A protein surface that mixes exposed hydrocarbon with polar groups sets a binder two tasks: to cover the oily patches, and to replace the hydrogen bonds to water that are lost along the way. This site on NuoE, a subunit of bacterial NADH-quinone oxidoreductase, is such a surface.

The target sequence is: MIPETLRNELSEHCAHYPSRQVGLIYVLQKLQEHYGGWLPDEAIRQAADIVGVPEPEVEGVATFYNWFFREPVGKTIIACCDSISCYLCGCEAVIDRLKNRLGIEIGQTTPDGQFTLLPVVCLGNCDRAPSILVGDTLYERVTPEMVDEILARHSREAKEGRP

The starting design is a helical minibinder of 90 residues: GSEAIYNRMMELAGEDEFEKMVVDEIMFVVMMAAGELKDEEFVRKHVRMMMNHPRERRVFERIMKKLKEEMEEERELLEEVERKVKEFLQ

In silico complex, binder last:
């Protein structure tokens, strides 16, 4: 459930966008922030009501974009390309190192809530594979050895509360 | 203005669902550049996501190039979009 003031604010903002889809993306992002980084079923219904579109349309948008999460996720998303091209360039070793260092499988979140490891469709960066996105940071030509430093960097920043 | 840019970007994306998604991201920057969207943190987040995703970045670059070639009346707004993108990547 969301405060009436937030609901009214989102509805008013949505009225000024050039399309309902652009407004829907904005509303979904704000609702995701409100619900702690993910979209429960209630958020889908709220977005549909606020924007004035059917719930199936909202669900389609919420599941299409990599930035929306329909289940609780960690503070930082690690997105790994698992395409055949990345596999041939050694992404399996990088993914294995991530699993071992984080103690989780793909699709899972670390117990401390810091990281979620997700597969993604090709990032379009096959000539610089293996590539991973950690939050909004792209790492290219990643080796298993680089994984340790990458994780340390993003763990330290999260603990210090930095932007 | 911003509606004309949106309509042209959607024409350039055609039936490509991925590119239509990127058009929506670009549109947030366009709206900010036009003074129609004030939420700077929201726009900065989307710019970083778009420009740090290689496939999305290429779509952005292609679309911006086409818009600058075709929409002389919108030249100043398009230049402001590019300035905002550069600022938000700093």
């Amino acid at each position: 459930m969301i405060p009436e003031t937030l609901r009214n604010e989102l509805s008013e903002h949505c009225a000024h966008y050039p399309s309902r889809q652009v407004g829907l993306i904005y509303v979904l992002q704000k609702l995701q922030e409100h619900y702690g980084g993910w979209l429960p079923d209630e958020a889908i219904r709220q977005a549909a009501d606020i924007v004035g579109v059917p719930e199936p349309e909202v669900e389609g948008v919420a599941t299409f974009y990599n930035w929306f999460f329909r289940e609780p996720v960690g503070k930082t998303i690690i997105a790994c390309c698992d395409s055949i091209s990345c596999y041939l360039c050694g992404c399996e070793a990088v993914i294995d190192r991530l699993k071992n260092r984080l103690g989780i499988e793909i699709g899972q979140t670390t117990p401390d809530g810091q990281f979620t490891l997700l597969p993604v469709v090709c990032l379009g960066n096959c000539d610089r594979a293996p590539s991973i996105l950690v939050g909004d940071t792209l790492y290219e030509r990643v080796t298993p050895e680089m994984v340790d430093e990458i994780l340390a960097r993003h763990s330290r920043e999260a603990k210090e509360g930095r932007p | 203005g911003s509606e004309a840019i949106y309509n042209r970007m959607m024409e350039l994306a055609g039936e490509d669902e991925f590119e239509k998604m990127v058009v929506d991201e670009i549109m947030f920057v366009v709206m900010m550049a036009a003074g129609e969207l004030k939420d700077e943190e929201f726009v900065r987040k989307h710019v970083r996501m778009m420009m740090n995703h290689p496939r999305e970045r290429r779509v952005f670059e292609r679309i911006m190039k086409k818009l600058k070639e075709e929409m002389e009346e919108e030249r100043e707004l398009l230049e402001e979009v590019e300035r905002k993108v550069k600022e938000f990547l700093q």

All structures and binding outcomes here are computed predictions, and none comes from an experiment.

## Mutant 1: L37I, P54V

Binder Leu37, in a loop, grazes target Tyr17 and Tyr26, while Pro54, in helix 4, rests on target Asn125 and Leu138. The modeling suggests that L37I with P54V greatly loosens binding relative to the starting design, which is retained. The mutant cannot be placed reliably on the target, so contacts offer no explanation.

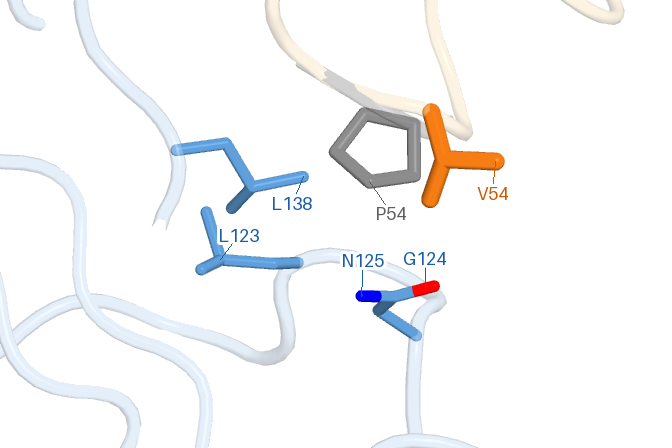
P54V, laid onto the earlier pose near target Asn125 and Leu138, with the old side chain gray, the new one orange and target residues blue. These views use one predicted model apiece and draw its polar contacts as dashes; the discussion ignores those that don't recur across predictions.

## Mutant 2: M31W, F42Q

Binder Met31, in helix 2, touches target Tyr17, and Phe42, in helix 3, lies against target Tyr26 and Gln29. Together, M31W and F42Q decrease predicted affinity. Trp31 spreads over target Tyr17, Pro18 and Val22, and Gln42 hydrogen-bonds to Gln29, but binder Tyr6 loses target Pro18 and Ser19. Either that loss or the removal of the phenyl ring could be responsible.

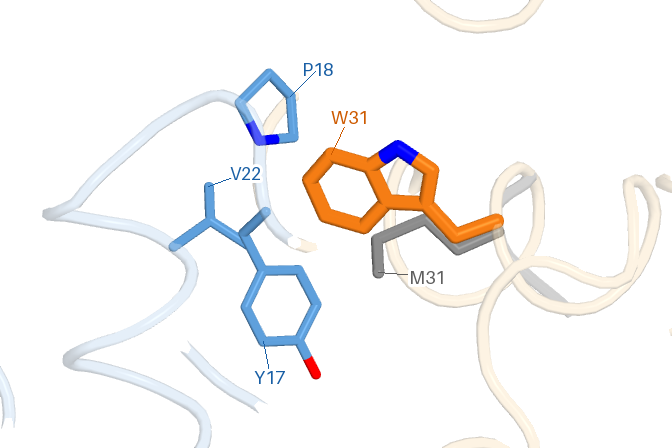
M31W beside target Tyr17, Pro18 and Val22.

## Mutant 3: F28W

F28W enlarges a ring in binder helix 2 that sits on target Val22 and Ile25. The mutant is predicted to associate less readily than the starting design. Trp28 keeps both partners, while binder Arg48 loses its salt bridge to target Asp136. The extra bulk may disturb how the binder sits.

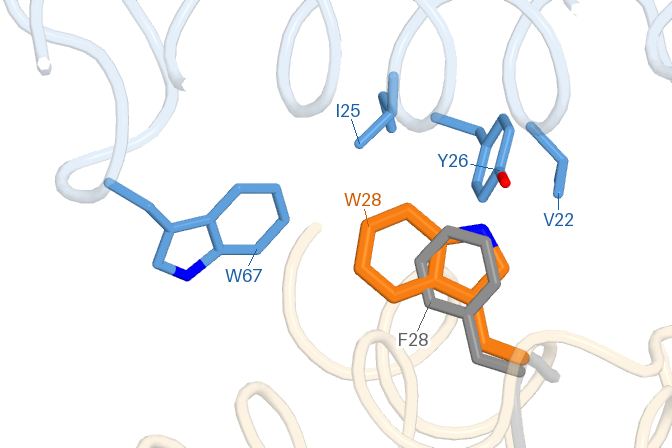
F28W among target Val22, Ile25, Tyr26 and Trp67.

## Mutant 4: F28I

F28I replaces the same ring, over target Val22 and Ile25, with a branched aliphatic chain. The swap is a predicted winner for binding and gives the best design so far. Ile28 touches only target Ile25, and binder Glu25 gains contact with target Tyr65. A compact side chain probably lets the helix settle more comfortably.

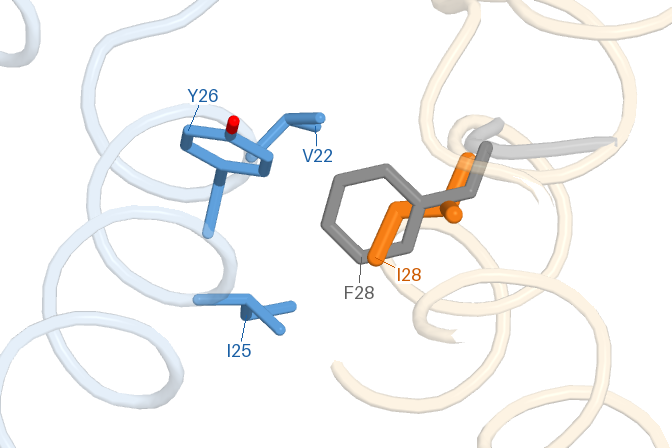
F28I beside target Val22, Ile25 and Tyr26.

## Mutant 5: D24N, E25V, P54L, E56M

In binder helix 2, Asp24 touches target Val22, and Glu25 meets target Tyr65 and Trp67. In helix 4, Pro54 rests on target Asn125 and Leu138, while Glu56 has no lasting partner. With all four swapped, computed affinity is raised, and the set is carried forward.

Asn24 hydrogen-bonds to target Gln21, Val25 touches target Tyr65, and Met56 reaches target Phe64. Leu54 lies against target Cys122, their backbones hydrogen-bonded. Removing three carboxylates plausibly lowers the cost of shedding water over a largely nonpolar patch, though no swap can be credited alone.

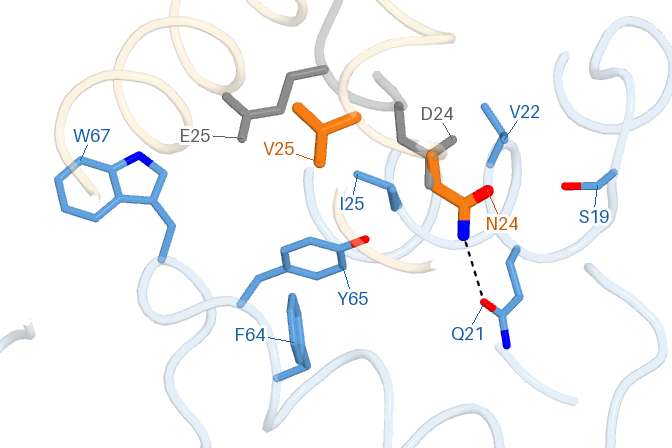
D24N and E25V near target Gln21, Val22, Tyr65 and Trp67.

## Mutant 6: E3R

E3R reverses a charge in binder helix 1, where Glu3 makes no steady contact with the target. The modeled complex suggests essentially unchanged binding, and the swap is not kept. Arg3 touches target Pro18 and hydrogen-bonds to its backbone, perhaps gaining only enough to pay for immobilizing a flexible chain.

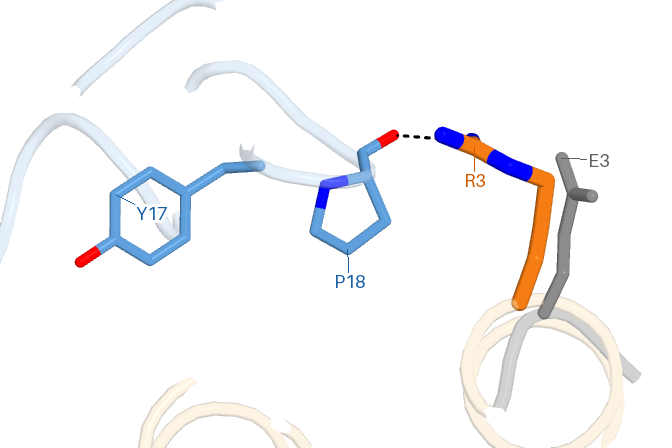
E3R beside target Tyr17 and Pro18.

## Mutant 7: K45Q

Lys45, in binder helix 3, leans on target Gln29. K45Q sharply decreases predicted affinity and is discarded. Yet Gln45 hydrogen-bonds to target Gln29 and Trp67, so the contacts do not explain the drop. The lost positive charge may matter, and new hydrogen bonds need not be better than those made with water.

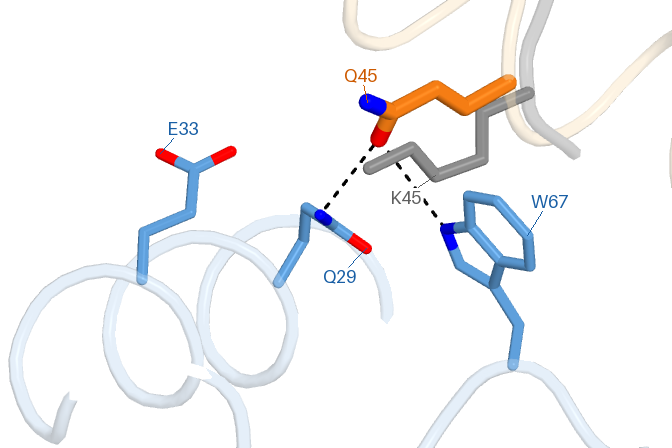
K45Q among target Gln29, Glu33 and Trp67.

## Mutant 8: L54A, M56L

In binder helix 4, Leu54 engages target Cys122 and Met56 touches target Phe64. The mutant carrying L54A and M56L is expected to associate more readily, and becomes the best design so far. Ala54 only brushes the target loop from Cys122 to Gly124, Leu56 settles on target Trp67, and binder Arg57 gains a hydrogen bond to target Asn125. These new contacts may outweigh those surrendered, but the two swaps cannot be separated.

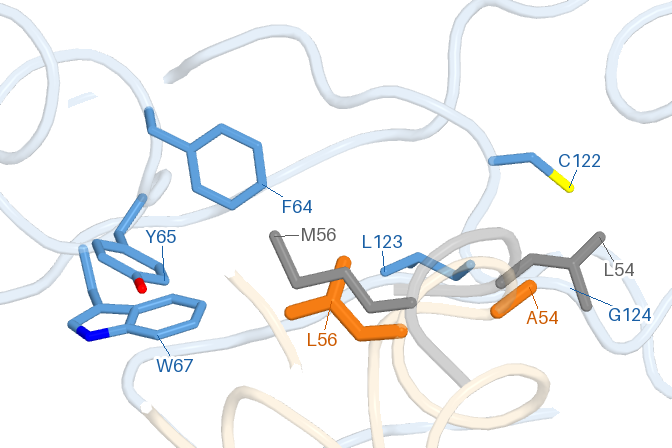
L54A and M56L near target Phe64, Trp67 and Cys122.

## Mutant 9: V25I, F42S, H46W, L56A

Binder Val25 touches target Tyr65, and Phe42 covers target Ile25, Tyr26 and Gln29. His46, in helix 3, hydrogen-bonds to target Gln29 and Trp67, and binder Leu56 also meets Trp67. The four swaps together are a heavy loser in predicted binding.

Binder Ile25 and Trp46 both touch target Trp67, with Trp46 also reaching target Ile25, Gln29 and Phe68. However, Ser42 offers only a hydrogen bond to target Lys30, and Ala56 loses contact. The tryptophan apparently cannot make up for two missing hydrophobic side chains.

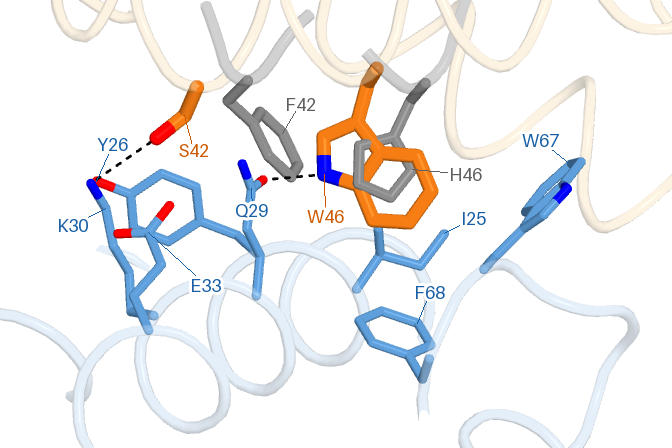
H46W and F42S among target Ile25, Tyr26, Gln29, Lys30 and Trp67.

## Mutant 10: F42L, R48E, R57K, R58Y

In binder helix 3, Phe42 covers target Ile25, Tyr26 and Gln29, and Arg48 pairs with target Asp136. In helix 4, Arg57 hydrogen-bonds to target Asn125, while Arg58 lacks a regular partner. With these four swaps, computed affinity falls far below that of the best design so far. No dependable arrangement of the complex emerges. Repulsion between binder Glu48 and target Asp136 is one plausible cause.

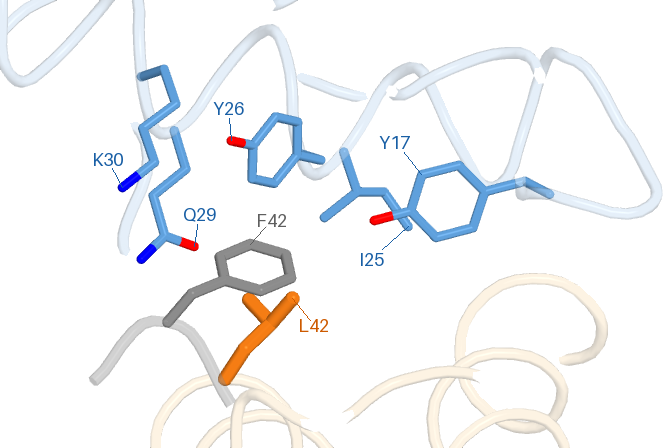
F42L with target Ile25, Tyr26 and Gln29.

## Mutant 11: V25Y, M27S

In binder helix 2, Val25 meets target Tyr65, and Met27 spans target Pro18 and Val22. The modeled complex suggests that V25Y with M27S loosens binding severely. Tyr25 reaches target Ile25, Phe64 and Trp67, but binder Met21 loses target Tyr65, and Ser27 gives up Pro18. Crowding by the ring, lost nonpolar cover, or both may be at work.

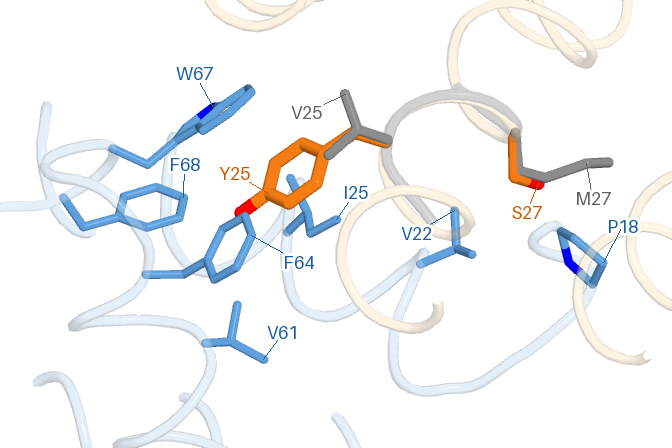
V25Y and M27S near target Pro18, Val22, Phe64 and Trp67.

## Mutant 12: V23A, M32Y, R48K, E72P

Binder Val23 and Met32, in helix 2, and Glu72, in a loop, make no persistent target contact. Arg48 holds target Asp136 by both side chain and backbone. The four swaps greatly decrease predicted affinity. Lys48 keeps the salt bridge but not the backbone hydrogen bond, and the other three still lack partners. That lost bond may contribute, as may changes within the binder's own fold.

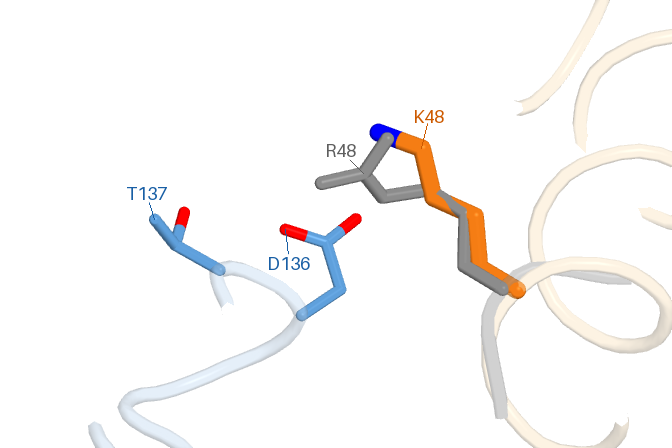
R48K beside target Asp136 and Thr137.

## Mutant 13: Y6T, M27V, D39E, R48K

Binder Tyr6, in helix 1, touches target Pro18 and hydrogen-bonds to Ser19, while Met27 spans target Pro18 and Val22. Binder Asp39, in a loop, and Arg48 form salt bridges with target Lys30 and Asp136, respectively. This mutant is predicted to associate far less readily than the best design so far.

Val27 keeps both partners, but Thr6 loses Ser19, Glu39 loses Lys30, and Lys48 again misses the Asp136 backbone. Preserving charge seems insufficient when reach and geometry change.

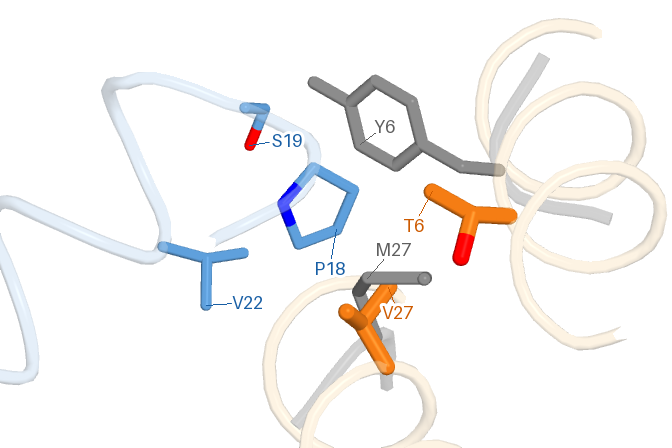
M27V and Y6T beside target Pro18, Ser19 and Val22.

## Mutant 14: I28Y

I28Y places a phenol where binder Ile28 meets target Ile25. In predicted binding, the swap loses by a wide margin. Tyr28 adds target Tyr17 and Val22, hydrogen-bonding to the latter's backbone, but binder Met21 and Val25 lose contacts around target Val61 and Tyr65. As with phenylalanine and tryptophan, a ring here seems to compromise the fit elsewhere.

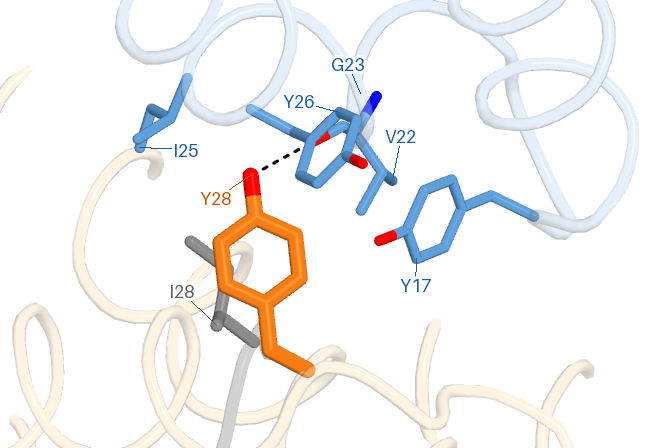
I28Y among target Tyr17, Val22 and Ile25.

## Mutant 15: Y6F, F18P, M31F, A54Q

Binder Tyr6 engages target Pro18 and Ser19, Phe18 touches target Phe64, Met31 covers target Tyr17 and Pro18, and Ala54 skims the loop around target Leu123. With all four swapped, computed affinity is greatly lowered. The binder shifts: Phe6 moves to target Gln21 and Phe64, Phe31 to target Gln21, Val22 and Ile25, and Gln54 grazes target Asn125. The new proline has no steady partner and may distort helix 2, while Phe6 lacks the hydroxyl available for bonding to Ser19.

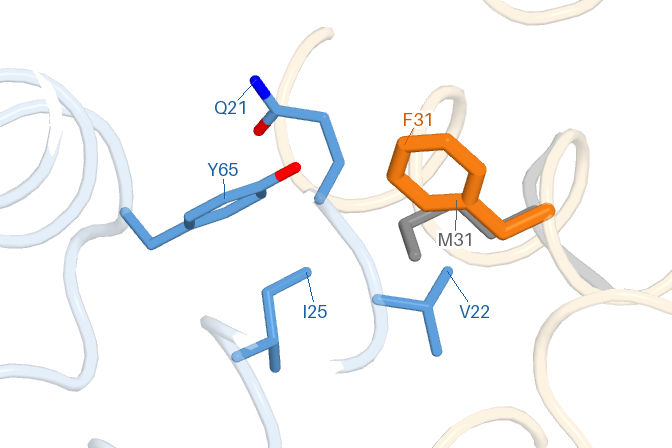
M31F near target Gln21, Val22 and Ile25, with the old binder laid onto the new pose.

## What the site favors

The best design overall is mutant 8, predicted to bind far better than the start. It carries D24N, E25V, F28I, P54A and E56L: GSEAIYNRMMELAGEDEFEKMVVNVIMIVVMMAAGELKDEEFVRKHVRMMMNHARLRRVFERIMKKLKEEMEEERELLEEVERKVKEFLQ

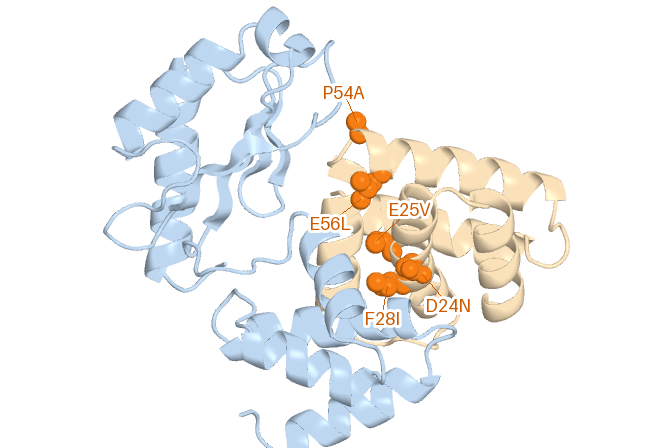
The final complex, with the target pale blue, the binder pale orange and side chains that differ from the start as orange spheres.

The predictions favor nonpolar cover of moderate size. Binder Phe18, Met21, Val25, Met49 and Leu56 cover the target's aromatic patch of Phe64, Tyr65 and Trp67. Binder Met27, Ile28, Met31 and Phe42 cover the target surface from Tyr17 to Gln29. Position 28 gives the clearest evidence, since isoleucine is preferred there to all three aromatic residues tried. Neutral residues at binder positions 24, 25 and 56 are favored over acids, though only as part of a group of swaps.

Around this cover, the modeled interface uses closely matched polar pairs: binder Tyr6 with target Ser19, and likewise Asn24 with Gln21, Asp39 with Lys30, His46 with Gln29 and Trp67, Arg48 with Asp136, and Arg57 with Asn125. The predictions argue against a ring at binder position 28 and glutamine in place of Lys45. Less certainly, because those swaps come in groups, they disfavor shrinking Phe42 or replacing Tyr6 or Arg48. An added contact appears worthwhile only when the rest of the interface can accommodate it.